Researcher: The target is a GSKIP domain-containing protein from Eucarida: MDDQEERVHDEEEWHVEAAAVIQDVKDCVTQMVISSLPSSNTTIFFNLTTRENNTYCIELTASGFRIVGFKYDDSSQPSEDYYETPYALLDTISPMYRESFSSALAAKLLLLAENRSQDNLDCVD

The starting minibinder is: NNSVSAFVKAIVRAILDAMRQFPPAAGKAELPREEFRIVLQQLSPEEREQYVEELDKEIEEIKKEIEDPERAKQMVNVLKLIKNQ

A model of the two together, with the target as the first chain:
């Protein structure tokens, strides 16, 4: 399978997918944008700042997401680890991402419980 | 049957809204267990049955998703964990 036959996408299709990824995680990160590193028929790059304010440059290929640097537009330190989804990557590198679901849900649940308890004053044990 | 309790609907909606805003990763989702205990202990037996039924309905609806089946599977697994709270 040569360069001609590999791909999930051509270069424009990678940009469409990258935009969708950015939209999917926008509320989970401080910033995610397409990197200025050149894309190709096989590869696109993102610049990511997590909620912890840590920075990463991330490569997306048919093999998935891979950290390739620790500052914007930097591919000089590629990791050997691949992630199938941006959520799996974030779950590994961003403790605040891991807590975001639980914290958001906890806040909603507590508000619901508080409102119900005030309405049930006569039913308090 | 009669309408599902507004309180039950609000709990299920809160779960779904949090999952949409912050998609949990499969296998590592942290659940707010104390907050679930607080909310769920306020349910009547009828409301507890409604809650389980509403979660099962949402699970079946998500299983029908064909656009992103891997995300659907992750959401189903998280909802099953929540149902067992």
């Amino acid at each position: 399978m040569d360069d001609q036959e590999e791909r999930v996408h051509d270069e424009e299709e990678w940009h469409v997918e990258a935009a969708a990824v950015i939209q999917d995680v926008k509320d989970c990160v401080t910033q995610m944008v397409i990197s200025s590193l050149p894309s190709s028929n096989t590869t696109i790059f993102f610049n990511l700042t997590t909620r912890e304010n840590n920075t990463y440059c991330i490569e997306l290929t048919a093999s998935g997401f891979r950290i390739v640097g620790f500052k914007y537009d930097d591919s000089s330190q590629p990791s050997e680890d691949y992630y199938e989804t941006p959520y799996a990557l974030l779950d590994t590198i961003s403790p605040m991402y891991r807590e975001s679901f639980s914290s958001a849900l906890a806040a909603k649940l507590l508000l619901l419980a508080e409102n119900r308890s005030q309405d049930n004053l006569d039913c308090v044990d | 049957n009669n309408s599902v309790s507004a309180f039950v609907k609000a709990i299920v909606r809160a779960i779904l809204d949090a999952m949409r805003q912050f998609p949990p990763a499969a296998g590592k989702a942290e659940l707010p267990r104390e907050e679930f205990r607080i909310v769920l202990q306020q349910l009547s037996p009828e409301e507890r049955e409604q809650y389980v039924e509403e979660l099962d309905k949402e699970i079946e609806e998500i299983k029908k998703e064909i656009e992103d089946p891997e995300r659907a599977k992750q959401m189903v697994n998280v909802l099953k964990l929540i149902k067992n709270q």

Modeller: All structures and binding effects here are computed predictions, not experimental measurements.

Researcher: Take binder substitutions I to W at position 11 and E to D at 47. I11 grazes target L109 and L112; E47 forms a salt bridge with R116.

Modeller: The mutant is predicted to bind worse. W11 meets both leucines and D47 keeps the bridge, but binder A10 loses target L112. The larger ring may displace helix 1.

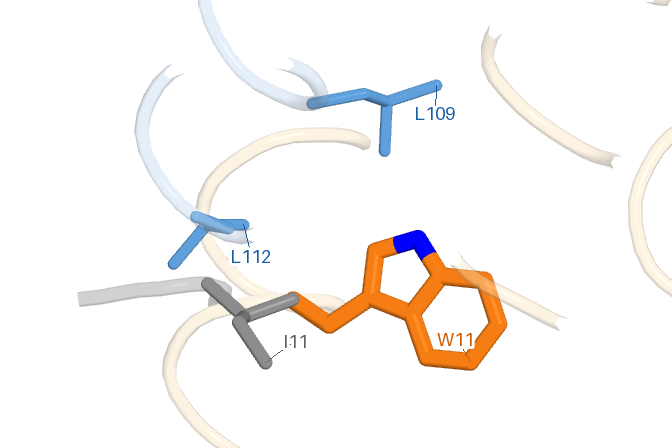
I to W at position 11, old side chain gray and new orange, with target L109 and L112 in blue. In every panel, a dashed line is a polar contact in that particular model; the text counts only contacts that most of the models share.

Researcher: What about A to K at position 25, P to A at 32, V to L at 39 and E to K at 47? On the target, A25 touches D91, loop residue P32 meets S102, L105 and A106, V39 meets L109 and A113, and E47 pairs with R116.

Modeller: These are predicted to diminish binding greatly. No reliable pose emerges, though lysine might repel target R116.

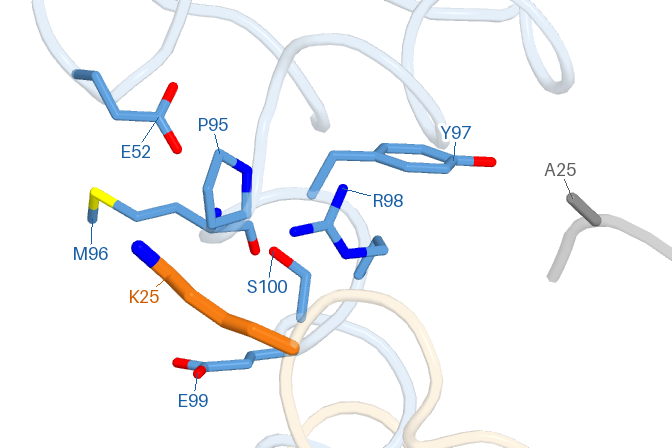
A to K at position 25, overlaid on the earlier pose near target Y97 and R98.

Researcher: And F to I at position 22 with F to Y at 36? F22 contacts target C28, S100, F101 and A104; F36, in helix 2, contacts L105 and L109.

Modeller: That pair is predicted to bind worse. Y36 keeps both partners, while I22 trades target A104 for Y97, perhaps fitting less snugly than a flat ring.

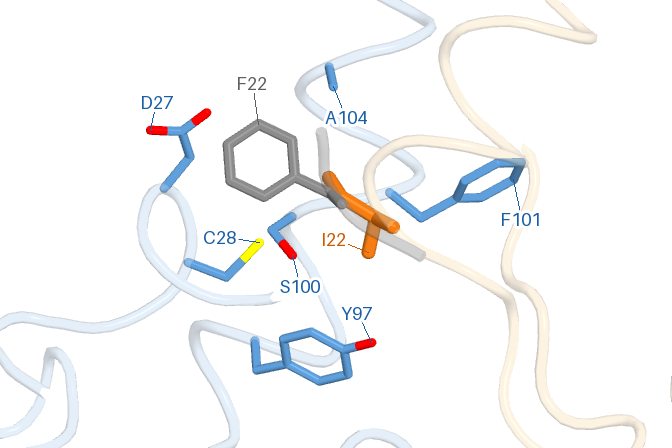
F to I at position 22, beside target C28, F101 and A104.

Researcher: Consider P to W at position 23 and F to W at 36. P23 touches target Y87 and makes a backbone hydrogen bond to Y97; F36 lies against L105 and L109.

Modeller: Together they are predicted to boost binding, and this becomes the working design. W23 spans target D24 and Y87, W36 keeps both leucines, and binder F22 and P24 gain target D27 and Y87 respectively. Broader packing probably helps, though neither substitution is isolated.

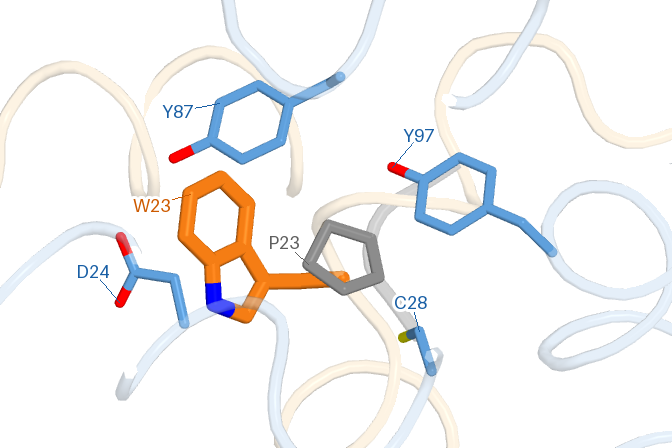
P to W at position 23, with target D24, Y87 and Y97.

Researcher: From there, take F to L at position 22, P to M at 24, V to W at 39 and E to W at 47. On the target, F22 touches D27, S100, F101 and A104, P24 touches D24, V25, Y87 and Y97, V39 meets L109, and E47 pairs with R116.

Modeller: The mutant is predicted to bind far worse, with no dependable placement. Added bulk and the missing salt bridge could both contribute.

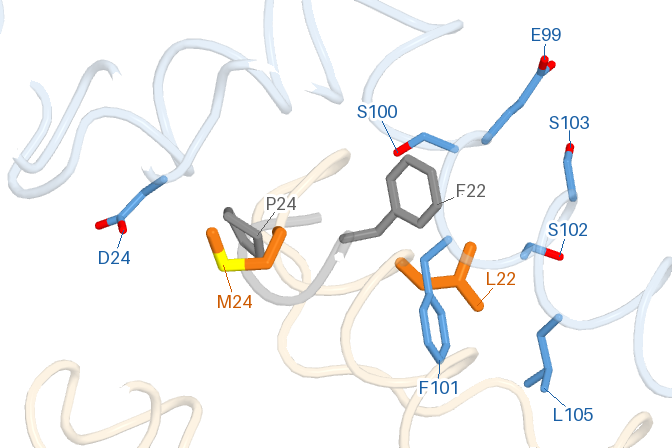
F to L at position 22 and P to M at 24, overlaid on the earlier pose near target D24 and F101.

Researcher: How about P to L at position 32 and E to L at 35? P32 rests on target L105 and A106, E35 on A106, L109 and L110.

Modeller: They are predicted to diminish binding sharply, leaving the pose uncertain. Proline's rigidity may hold the binder's loop in shape.

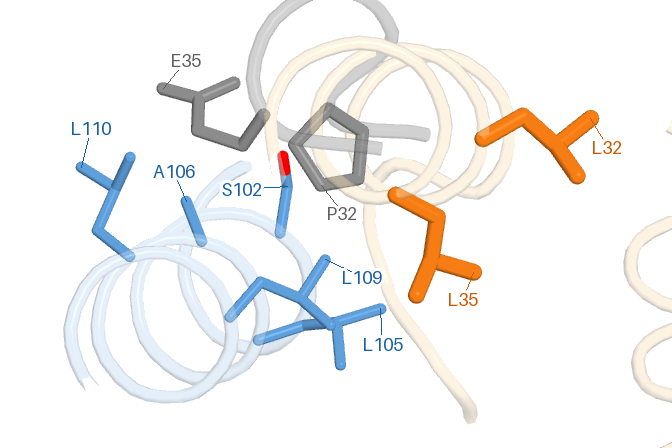
P to L at position 32 and E to L at 35, overlaid on the earlier pose near target A106 and L109.

Researcher: Suppose E to Q at position 35 accompanies W to V at 23, where the ring covers target D24 and Y87.

Modeller: That is predicted to bind much worse. Q35 keeps its partners, and V23 bonds to target Y97 through the backbone but loses D24 and Y87. Valine is probably too short.

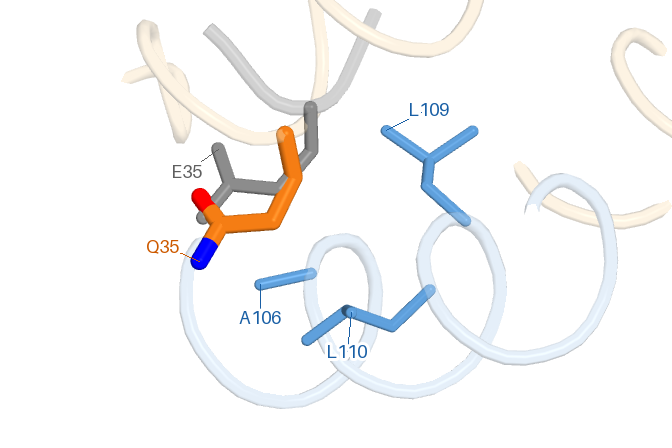
E to Q at position 35, with target A106, L109 and L110.

Researcher: At those same contacts, what of W to P at position 23 and E to A at 35?

Modeller: This mutant is predicted to bind worse. A35 retains its partners; P23 contacts target Y87 and Y97 but misses D24, suggesting tryptophan's reach matters.

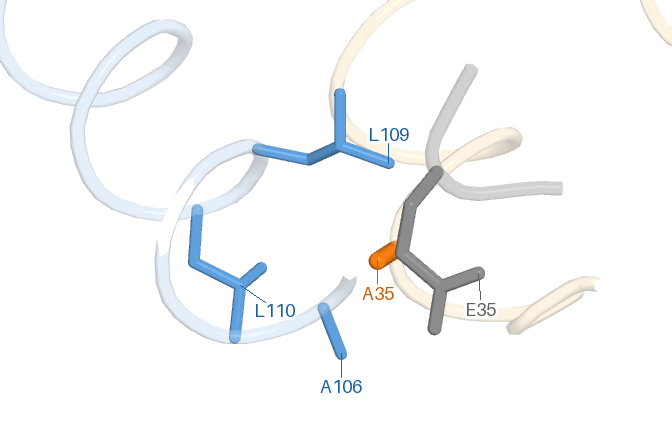
E to A at position 35, with target A106, L109 and L110.

Researcher: Take F to Y at position 22, against target D27 and F101, and P to Y at 24, which touches target Y87 and bonds through the backbone to Y97.

Modeller: The pair is predicted to diminish binding greatly. Y22 trades target D27 for C28. Y24 hydrogen-bonds to target D24's backbone and touches Y87 and Y97, but loses the Y97 bond, possibly a costly exchange.

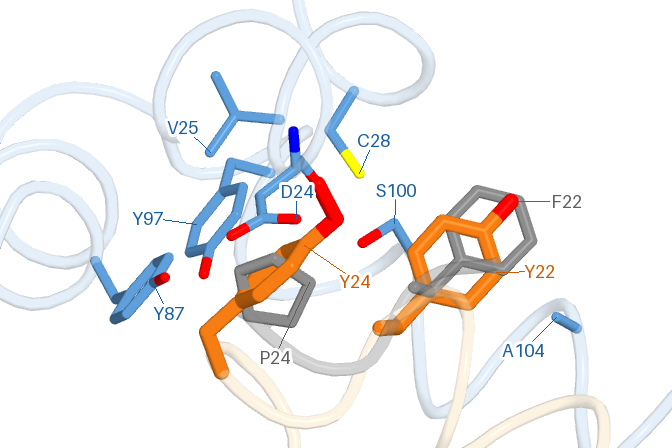
F to Y at position 22 and P to Y at 24, near target D24, C28 and Y97.

Researcher: And A to F at position 25 with P to Y at 32? A25 touches target Y97, bonding through the backbone; P32 meets L105 and A106.

Modeller: The result is predicted to bind far worse and has no trustworthy pose. These sites may lack room for aromatic rings.

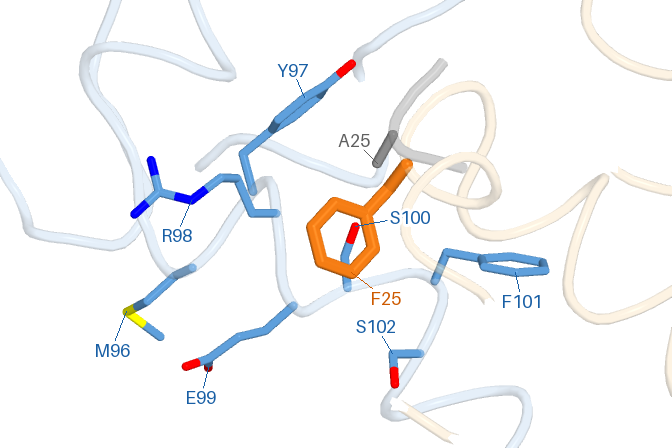
A to F at position 25, overlaid on the earlier pose near target Y97 and F101.

Researcher: What follows from W to H at position 23 and P to M at 24? Both originals touch target D24 and Y87.

Modeller: They are predicted to diminish binding substantially. H23 keeps those partners, but M24 moves onto target Y97, R98 and F101 without proline's backbone bond. Binder A25 and A26 lose packing, suggesting the segment shifts.

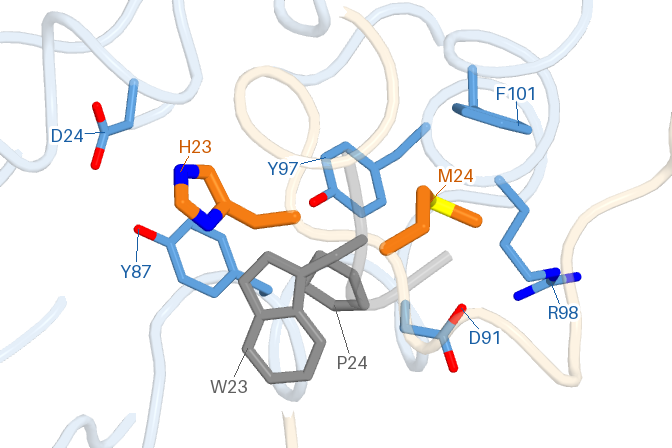
W to H at position 23 and P to M at 24, near target Y87 and Y97, with the old binder overlaid on the new pose.

Researcher: Consider F to N at position 22, against target D27, S100, F101 and A104, plus L to F at 31, a loop residue brushing target F101 and S102.

Modeller: This is predicted to bind worse. N22 hydrogen-bonds to target S100 but loses D27 and A104, while F31 reaches L105. The polar bond seemingly cannot replace the ring's packing.

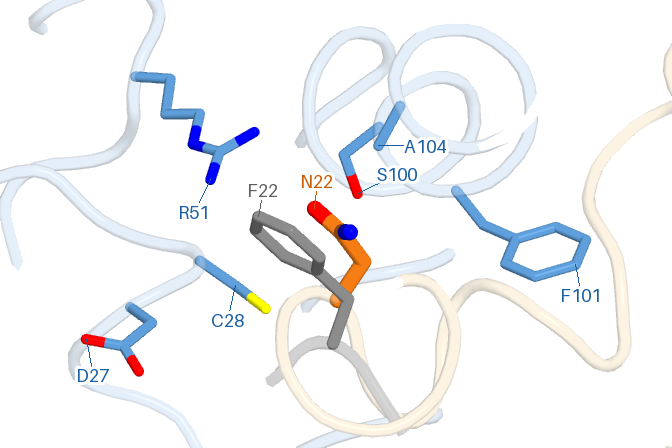
F to N at position 22, with target S100, F101 and A104.

Researcher: How about A to W at position 26 and I to Y at 38? A26 touches target F101; I38 skims L110 and A113.

Modeller: They are predicted to diminish binding. W26 meets target F101 and Y38 meets L110, but binder W23, E35 and Q42 lose contacts. Extra bulk may pry the surfaces apart.

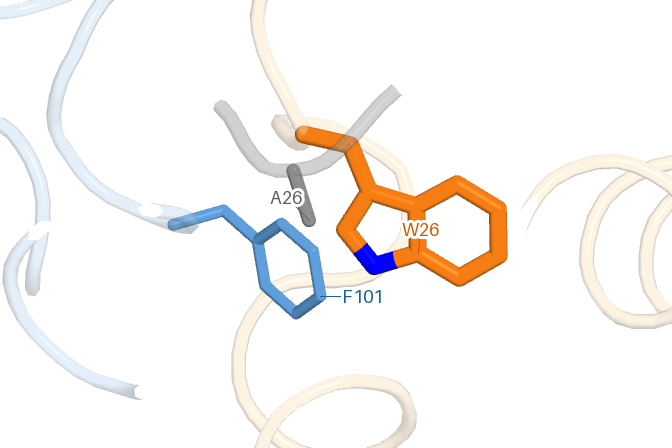
A to W at position 26, beside target F101.

Researcher: And F to Q at position 22 with W to Y at 23? F22 fills the patch around target F101; W23 covers D24 and Y87.

Modeller: That mutant is predicted to bind much worse. Q22 hydrogen-bonds to target S100 and touches F101, while Y23 finds no lasting partner. Reduced packing is the likely cause.

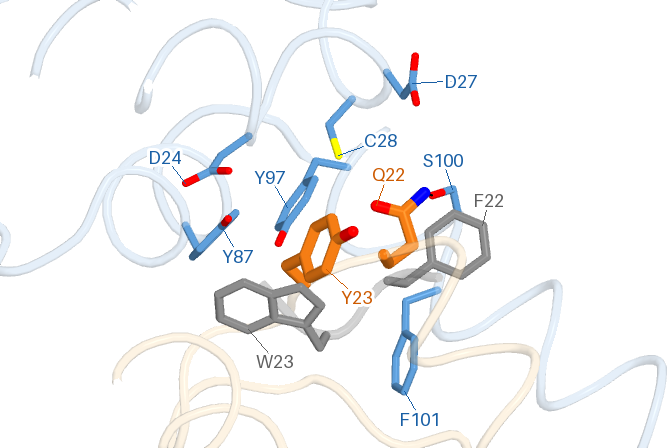
F to Q at position 22 and W to Y at 23, near target Y87, S100 and F101.

Researcher: Take W to L at position 36, Q to L at 42, V to A at 52 and K to Y at 73. W36 meets target L105 and L109; Q42 touches A113 and bonds through the backbone to R116. Binder V52 and K73 lack stable target contacts.

Modeller: This is predicted to bind better and becomes the working design. L36 keeps only target L109, while L42 retains its contacts and adds packing against R116. Binder A52 and Y73 remain off the interface. Leucine may suit arginine's hydrocarbon stem, but individual contributions are unresolved.

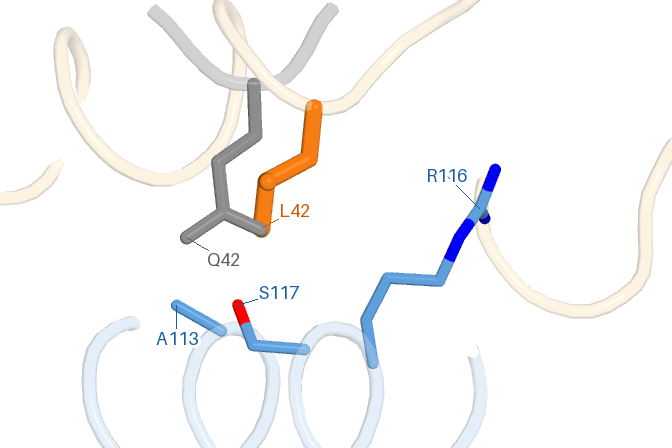
Q to L at position 42, with target A113, R116 and S117.

Researcher: What about F to Y at position 7, W to P at 23, A to S at 26 and L to E at 81? On the target, F7 touches L112 and R116, W23 covers D24 and Y87, A26 meets F101, and L81 touches nothing consistently.

Modeller: These are predicted to diminish binding. Y7 keeps its partners, P23 trades target D24 for a Y97 bond, and S26 and E81 lack firm contacts. Binder P24 and A25 lose their backbone bonds to target Y97, plausibly loosening this end.

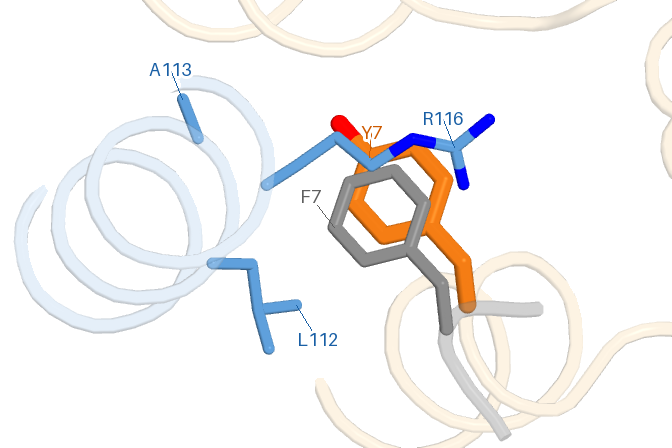
F to Y at position 7, beside target L112 and R116.

Researcher: Consider I to V at position 11, A to E at 14, P to M at 24 and P to N at 32. On the target, I11 grazes L109 and L112, A14 meets K108, P24 contacts Y87 and Y97, and P32 touches L105 and A106.

Modeller: The mutant is predicted to bind far worse, without a credible pose. Losing both prolines may outweigh any attraction between glutamate and target K108.

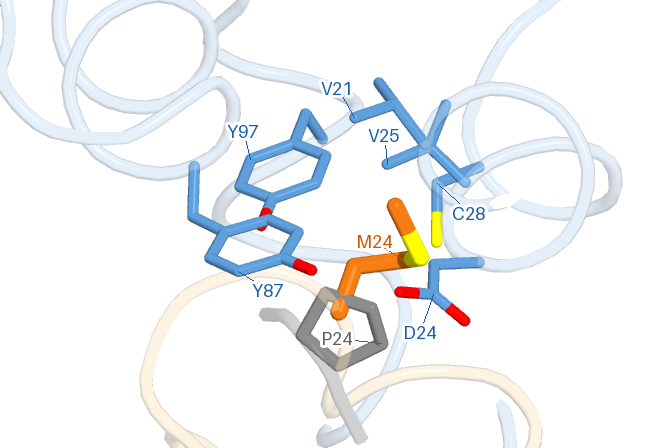
P to M at position 24, overlaid on the earlier pose near target Y87 and Y97.

Researcher: And M to V at position 19 with F to N at 22? Both originals touch target F101, and F22 also reaches D27, C28, S100 and A104.

Modeller: They are predicted to diminish binding greatly. Each new residue touches only target F101, so asparagine probably leaves the patch underfilled.

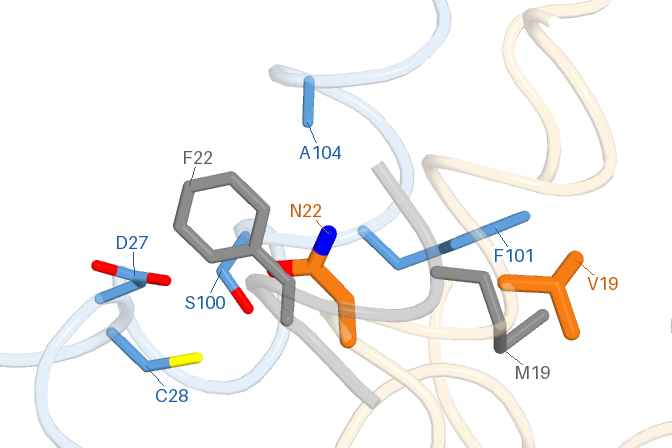
M to V at position 19 and F to N at 22, near target C28, F101 and A104.

Researcher: Which design comes out best?

Modeller: The working design carrying P to W at position 23, F to L at 36, Q to L at 42, V to A at 52 and K to Y at 73. It is predicted to bind far better than the start, with a confidently modelled interface: NNSVSAFVKAIVRAILDAMRQFWPAAGKAELPREELRIVLQLLSPEEREQYAEELDKEIEEIKKEIEDPERAYQMVNVLKLIKNQ

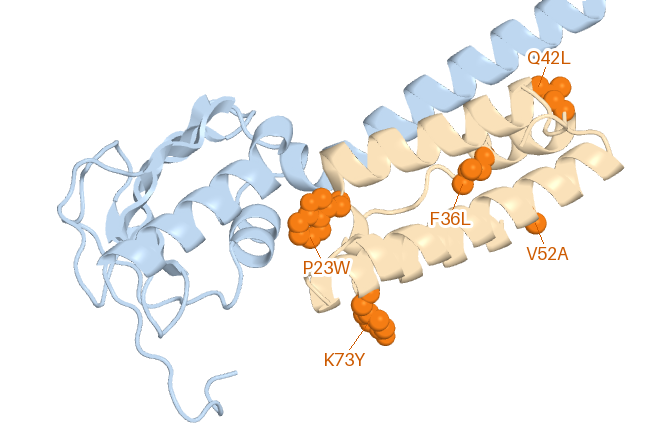
The final complex, target pale blue and binder pale orange, with substituted side chains as orange spheres.

Researcher: What does this target want from a binder?

Modeller: The predictions favor nonpolar packing along target F101, L105, L109, L112 and A113. On the binder, that means phenylalanine at 7 and 22, small alanines at 14, 18, 25 and 26, and aliphatic side chains at 36, 39 and 42. They also favor tryptophan at 23 across target D24 and Y87, prolines at 24 and 32, glutamate at 35, and glutamate at 47 facing target R116.

Avoid polar or smaller residues at binder position 22, smaller ones at 23, replacing either proline, and crowding 25 or 26. Since substitutions always come in groups here, each preference remains an inference.